A phenylalanine on the target's first helix is the landmark of this site, with all three helices of the starting 67-residue minibinder gathered around it. The target is a Hyphomicrobiales protein containing a co-chaperone DjlA N-terminal domain. Every structure and every effect on binding described here is computed, not measured.

Target sequence: MLSVFRNFLAELTGGGTDKGFGEDDHRLAAAALLHHVVAVDGEVTESERQRLHDLLQNRYGLDADATEDLMRAAEKADDEAVDFYRFTSVLKTRLDEIDREQIVAMMWDLVYADGRLTEFEDNVIWRVADLLGVSGRARLRLKKIVQSGGNVVADIAPQES

Starting binder: SNMTEPLTPAETRELRSLFEQLYAKYGPTMTRNQKERHARYTREIMPMDNPVEKRMIMELMREAIAQ

Predicted structure:
């Protein structure tokens, strides 16, 4: 509990004045994974970029400039990464299960934005969810909510597990 | 003041008050997710049977509120 709560307080106290996103920042790790999911098929469209921007801004309470800085840092981190493990490790260390589930839901929200889910995207999301320790039951529940048009903007409903 | 002893009634009242003060200070800028997490952590920490961890959490909240 202590490390998760310390991270929560750091979000509250640091979010308005610090524009740097270090390697151990869970917001950077989440944004890098989200960027990877939308980039898996090729170039990120402007529509996908805007959706990602809105999800990050809403989830982390960032102003427009800080959101753009986060997106730029996330693209760089994703381009430099050799695998997902760095990002999923940060998220498992810093976030509880409910918050990790929310990140997986955001991934599905991004890929369902244009009404299509490719096998590549689905496979990437399942692999990331497995590395994040999100249960198979939770994955199916979250995917069903998103497929039925449910609202998964960054703040998903309270804990069920 | 032994960190391993159960919280006194006064310390329990302070713990609850610190959660309330944290929300009063940061609530206007919290996202919906952060508000839900504040409520969830309050529900999980208040009944926790770990007085050492509770007192460490109290110190962290005092620091965040004092900023």
């Amino acid at each position: 509990m202590l490390s998760v709560f310390r991270n929560f307080l750091a979000e509250l106290t640091g979010g308005g004045t610090d524009k740097g996103f270090g390697e151990d920042d869970h917001r950077l790790a989440a944004a890098a994974l989200l960027h990877h999911v939308v980039a898996v098929d090729g170039e990120v469209t402007e529509s996908e970029r805007q959706r990602l921007h809105d999800l990050l801004q809403n989830r982390y309470g960032l102003d427009a400039d800080a959101t753009e800085d986060l997106m730029r840092a996330a693209e760089k981190a994703d381009d430099e990464a050799v695998d997902f493990y760095r990002f999923t490790s940060v998220l498992k260390t810093r976030l509880d299960e409910i918050d990790r589930e929310q990140i997986v839901a955001m991934m599905w929200d991004l890929v369902y934005a244009d009404g299509r889910l490719t096998e590549f995207e689905d496979n990437v999301i399942w692999r990331v969810a497995d590395l994040l320790g999100v249960s198979g039951r939770a994955r199916l529940r979250l995917k069903k909510i998103v497929q039925s048009g449910g609202n998964v903007v960054a703040d998903i409903a309270p804990q069920e597990s | 003041s032994n960190m391993t002893e159960p919280l006194t009634p006064a310390e329990t009242r302070e713990l609850r008050s610190l959660f309330e003060q944290l929300y009063a200070k940061y609530g206007p800028t919290m996202t919906r997710n952060q508000k839900e997490r504040h409520a969830r952590y309050t529900r999980e920490i208040m009944p926790m049977d770990n007085p050492v961890e509770k007192r460490m959490i109290m110190e962290l909240m005092r620091e965040a509120i004092a900023q």

That phenylalanine is target F5, part of a greasy face that includes F8, L9 and L12. Nearby lie the target's N58–G61 stretch and its acidic D96 and D99. All edits are to the binder, and each mutant is compared with the parent, the best design so far.

## Mutant 1: N33Y

Binder N33, on helix 2, hydrogen-bonds to target D99 and Q102 and also contacts D155. Swapping it for tyrosine is predicted to be helpful, and N33Y enters the parent. The ring rests against target R59 and V153, so its broader packing surface probably outweighs the lost hydrogen bonds.

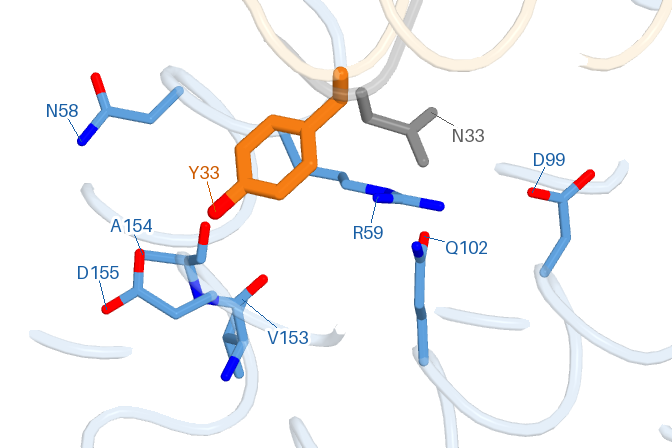
N33Y near target R59, D99, Q102 and V153, with the old side chain gray, the new one orange and target residues blue. Throughout, dashed lines are the polar contacts of just the one model drawn; only those that persist from model to model count as bonds in the text.

## Mutant 2: R40L+Q67L

On helix 2, R40 forms salt bridges with target D96 and D99 and lies against I98, while the terminal Q67 touches target T13. The pair is predicted to be harmless but no gain, so the parent stays. L40 only grazes I98, and L67 still meets T13. The R40 salt bridges appear dispensable.

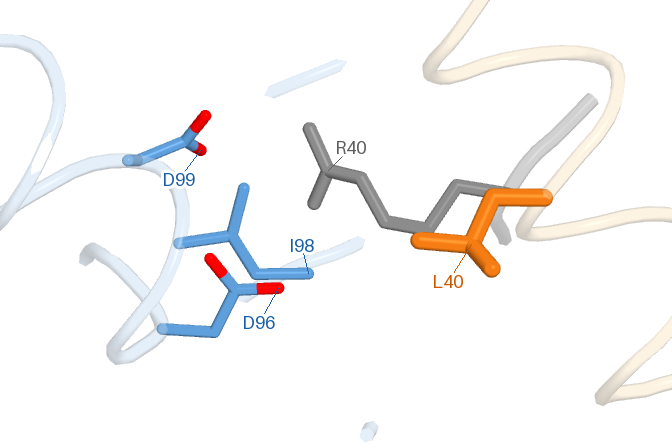
R40L beside target D96, I98 and D99.

## Mutant 3: T31V

T31, in the loop before helix 2, brushes target N58, R59 and G61. Valine is predicted to be harmless and is not kept. It skims target Y60 and G61, and the missing hydroxyl presumably costs little because it has no steady partner in this parent.

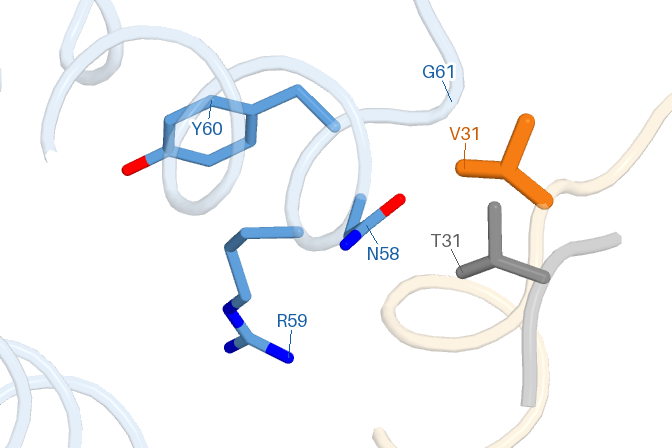
T31V beside target N58, R59, Y60 and G61.

## Mutant 4: E36N+A64T

E36 on helix 2 barely reaches target Q102, and A64 on helix 3 lightly touches target L9 and T13. Together the edits are predicted to be harmful. N36 has no steady partner, T64 presses on L9, and binder Q67 leaves T13. The branched threonine may disturb the helix end, though neither edit is tested alone.

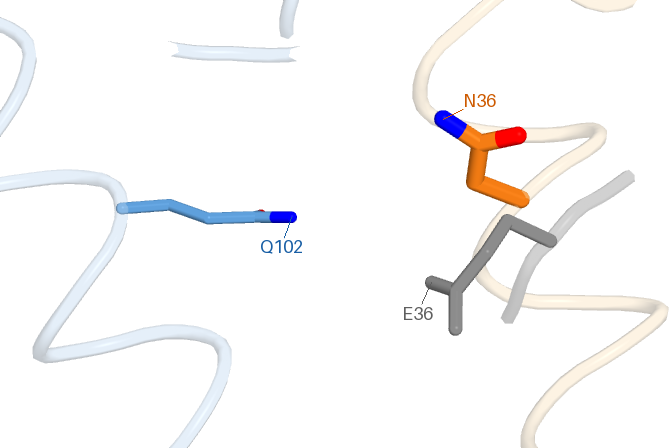
E36N near target Q102.

## Mutant 5: I45Y+E53Q

I45 on helix 2 covers target M1 and F5, while E53 on helix 3 hydrogen-bonds to the backbone of target M1 and L2. This mutant is predicted to be harmful. Y45 keeps both neighbours, but Q53 hardly touches M1. A carboxylate likely suits the exposed backbone NH groups at the target's start better than an amide, although the larger Y45 may share the blame.

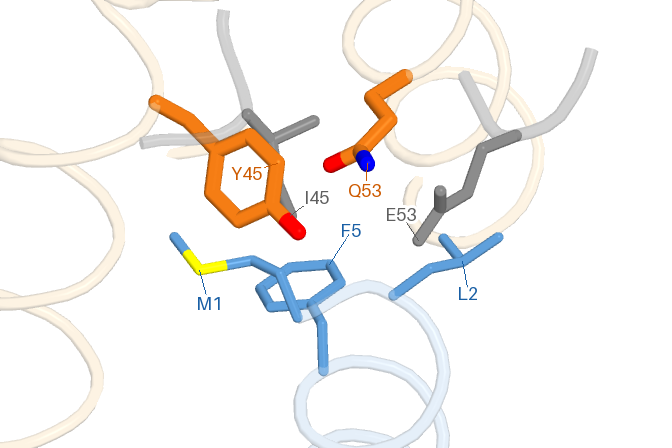
I45Y and E53Q with target M1, L2 and F5.

## Mutant 6: T4N+R40S

T4, in the binder's opening loop, has no steady target contact, and R40 still pairs with target D96 and D99. The prediction is that these edits are helpful, and both join the parent. N4 remains unengaged and S40 just brushes target P158. Binder T31 now hydrogen-bonds to the backbone of target R59, and Y33 to target D99. Removing the long arginine may let its neighbours settle, but T4N could also contribute.

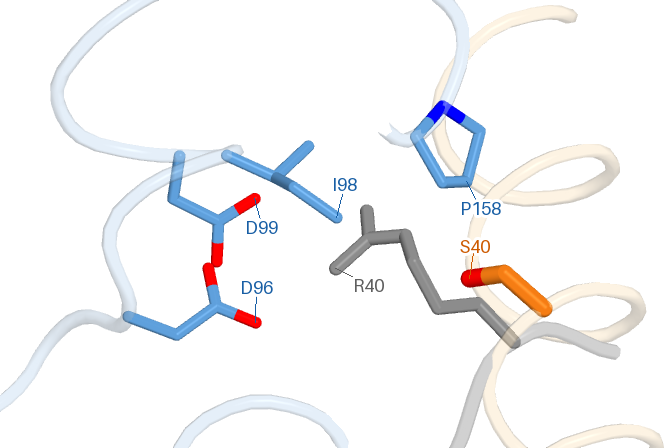
R40S with target D96, I98, D99 and P158.

## Mutant 7: Q34G+I57E

Q34 on helix 2 lies across target F8 and L12 and hydrogen-bonds to E11, while I57 on helix 3 sits against target F5. The combination is predicted to be severely harmful, leaving no reliable bound arrangement to inspect. Glycine removes a side chain and tends to weaken helices, and glutamate brings charge to an aromatic contact, so either could be responsible.

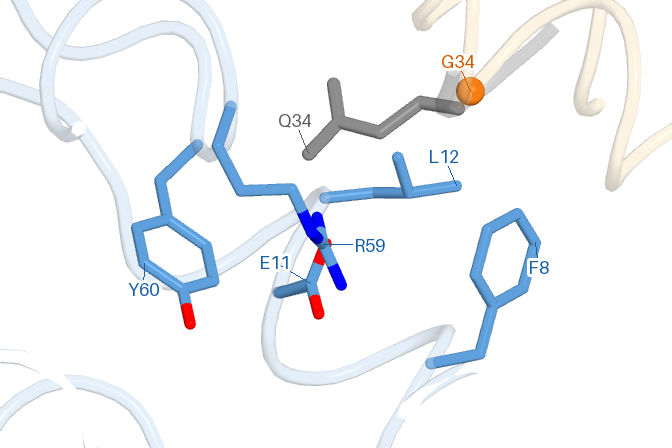
Q34G laid onto the parent's pose, near target F8, E11 and L12.

## Mutant 8: Y26F+E44R

Y26 on helix 1 covers target L12 and T13, and E44 on helix 2 touches target M1. Changing both is predicted to be harmful. F26 keeps its contacts and R44 gains salt bridges to target D96 and E97, but binder T31 and Y33 lose their hydrogen bonds to target R59 and D99. The new charge pairs may come at the expense of fit elsewhere.

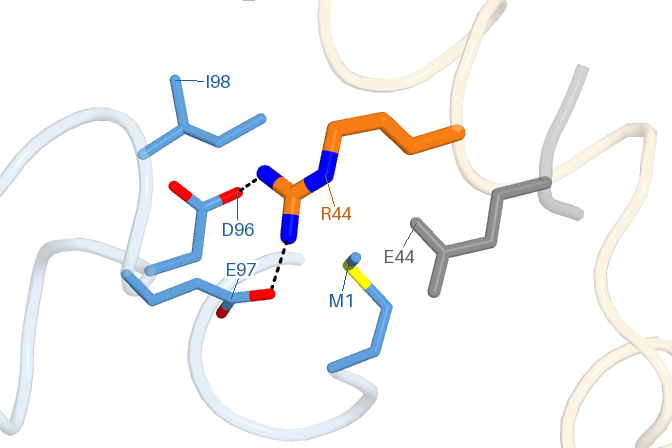
E44R with target M1, D96, E97 and I98.

## Mutant 9: Y26T+T31N

Y26 spans target L12 and T13, while T31 touches target N58 and bonds to the R59 backbone. These edits, too, are predicted to be harmful. T26 reaches only L12, N31 bonds to the N58 backbone instead, and binder Q34 loses its hydrogen bond to target E11. Thinner coverage of the target's first helix is a plausible cause.

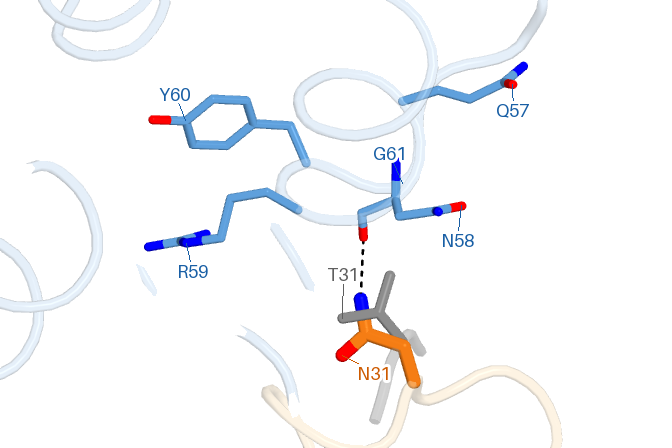
T31N beside target N58, R59 and Y60.

## Mutant 10: R37H

In the current parent, R37 on helix 2 lies along target F8 and I98 and forms salt bridges with D96 and D99. Histidine here is predicted to be harmful. Of those contacts only F8 survives, and binder Q34 also lets go of target E11. The short, mostly neutral ring seems unable to serve the acidic pair.

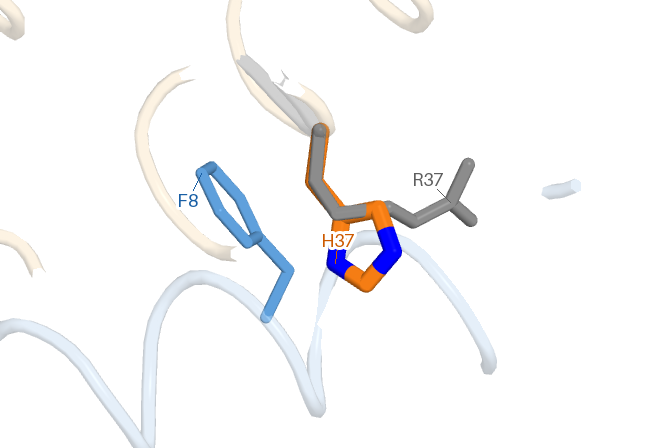
R37H at target F8, with the old binder laid onto the new pose.

## Mutant 11: S40A

S40 makes only glancing contact with target P158. Alanine is predicted to be harmless, and serine stays. A40 has no steady target contact, which suggests that the serine hydroxyl matters little. Binder T31 loses its bond to the target R59 backbone without evident cost.

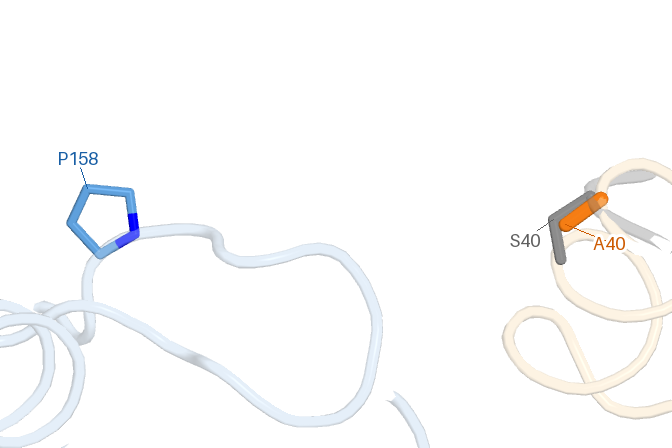
S40A near target P158.

## Mutant 12: L22Y+H38Y

L22 on helix 1 nestles against target L9 and L12, and H38 on helix 2 meets target F8. The double edit is predicted to be harmless, with no advantage to carry forward. Both tyrosines keep those partners. Binder M48 gains target M1 while binder Y26 loses target L12, and such gains and losses may cancel.

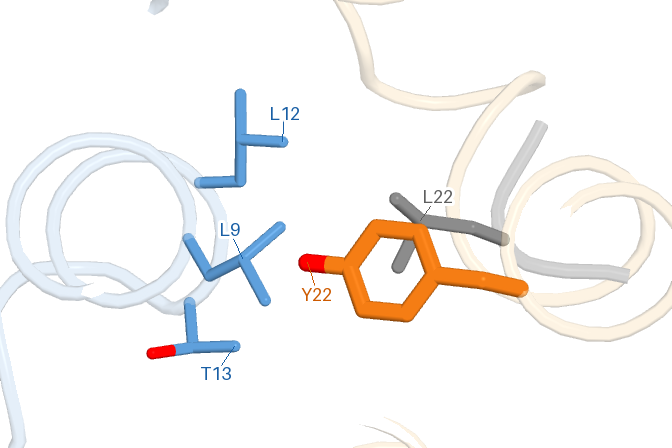
L22Y with target L9, L12 and T13.

## Mutant 13: R37M

R37 links target F8 and I98 to the acidic D96 and D99. Replacing it with methionine is predicted to be harmful. M37 touches only F8, the binder shifts, and its T31 and Y33 come away from target R59. As with histidine, a side chain that cannot make the salt bridges appears to be a poor substitute.

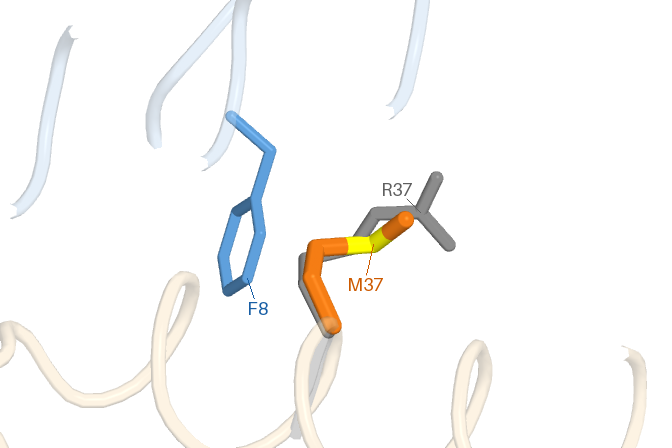
R37M at target F8, with the old binder laid onto the new pose.

## Mutant 14: Y33L+Q34K

Y33 rests on target R59 and Q102 and hydrogen-bonds to D99, while Q34 touches target F8, E11 and L12. The joint effect is predicted to be harmful. L33 retains only Q102, and K34 keeps F8 and L12 but not the E11 bond. Both positions probably benefit from combining packing with a hydrogen bond, though their shares cannot be separated.

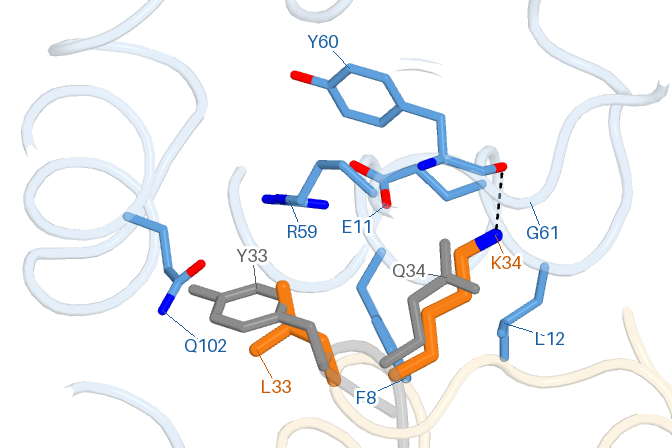
Y33L and Q34K with target F8, E11, L12, R59 and Q102.

## Mutant 15: R37K+I57V

R37 pairs with target D96 and D99, and I57 abuts target F5. Although chemically conservative, these edits are predicted to be harmful. K37 preserves both salt bridges and V57 still touches F5, while binder E53 loses its bond to the target M1 backbone. The contacts explain little here. Lysine may hold the acids less well, or valine may fill its space less snugly.

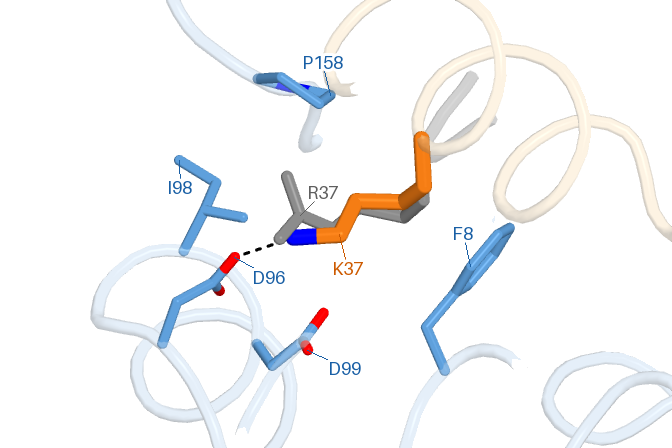
R37K with target F8, D96, I98 and D99.

## Mutant 16: T31S+E36D

T31 touches target N58 and bonds to the R59 backbone, whereas E36 only grazes target I156 and P158. Trimming both is predicted to be helpful, and both edits are kept. S31 hydrogen-bonds to the backbones of N58 and R59, D36 has no steady contact, and binder Q34 gains target Y60. Losing the threonine methyl may let the loop sit closer, but a contribution from E36D remains possible.

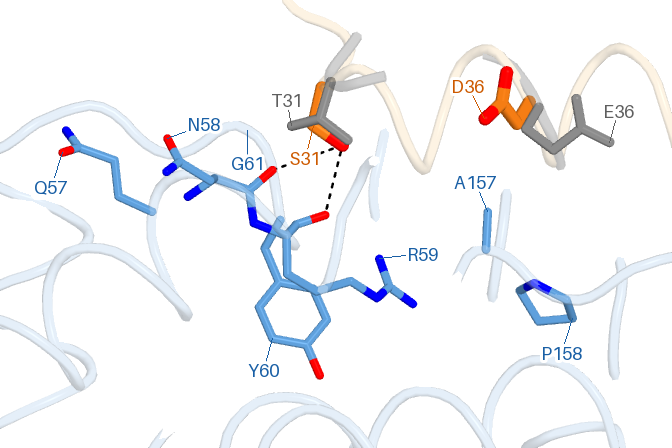
T31S and E36D with target N58, R59, Y60 and P158.

## What the target asks of a binder

The best design is mutant 16, carrying T4N+T31S+N33Y+E36D+R40S. It is predicted to bind far better than the starting design, with a confidently modelled interface.

Final binder: SNMNEPLTPAETRELRSLFEQLYAKYGPTMSRYQKDRHASYTREIMPMDNPVEKRMIMELMREAIAQ

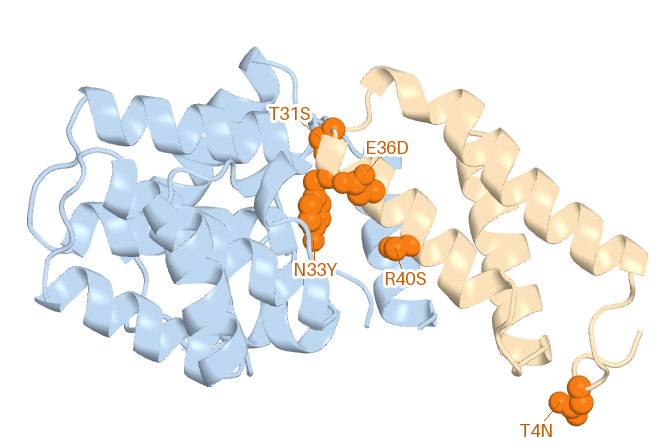
The final complex, with the target pale blue, the binder pale orange and side chains that differ from the start as orange spheres.

The predictions favor broad hydrophobic cover of the target's first helix. Binder F19, Y41, I45, I57 and M61 surround target F5, while binder L22, Y26 and M30 cover target L12. Tyrosines are tolerated at binder positions 22 and 38.

Around this core, the predictions favor polar groups in particular places on the binder. R37 reaches target D96 and D99, Y33 spans target R59 and D99, and Q34 packs on target F8 while bonding to E11. Serine at 31 and glutamate at 53 engage the target's backbone. Position 40 does well with a small side chain, serine or alanine.

The clearest thing to avoid is an uncharged replacement for binder R37. Paired edits also argue, less directly, against glycine at 34, charge at 57, a small residue at 26 and loss of the acid at 53. Extra salt bridges to the target's acidic patch do not by themselves ensure better predicted binding.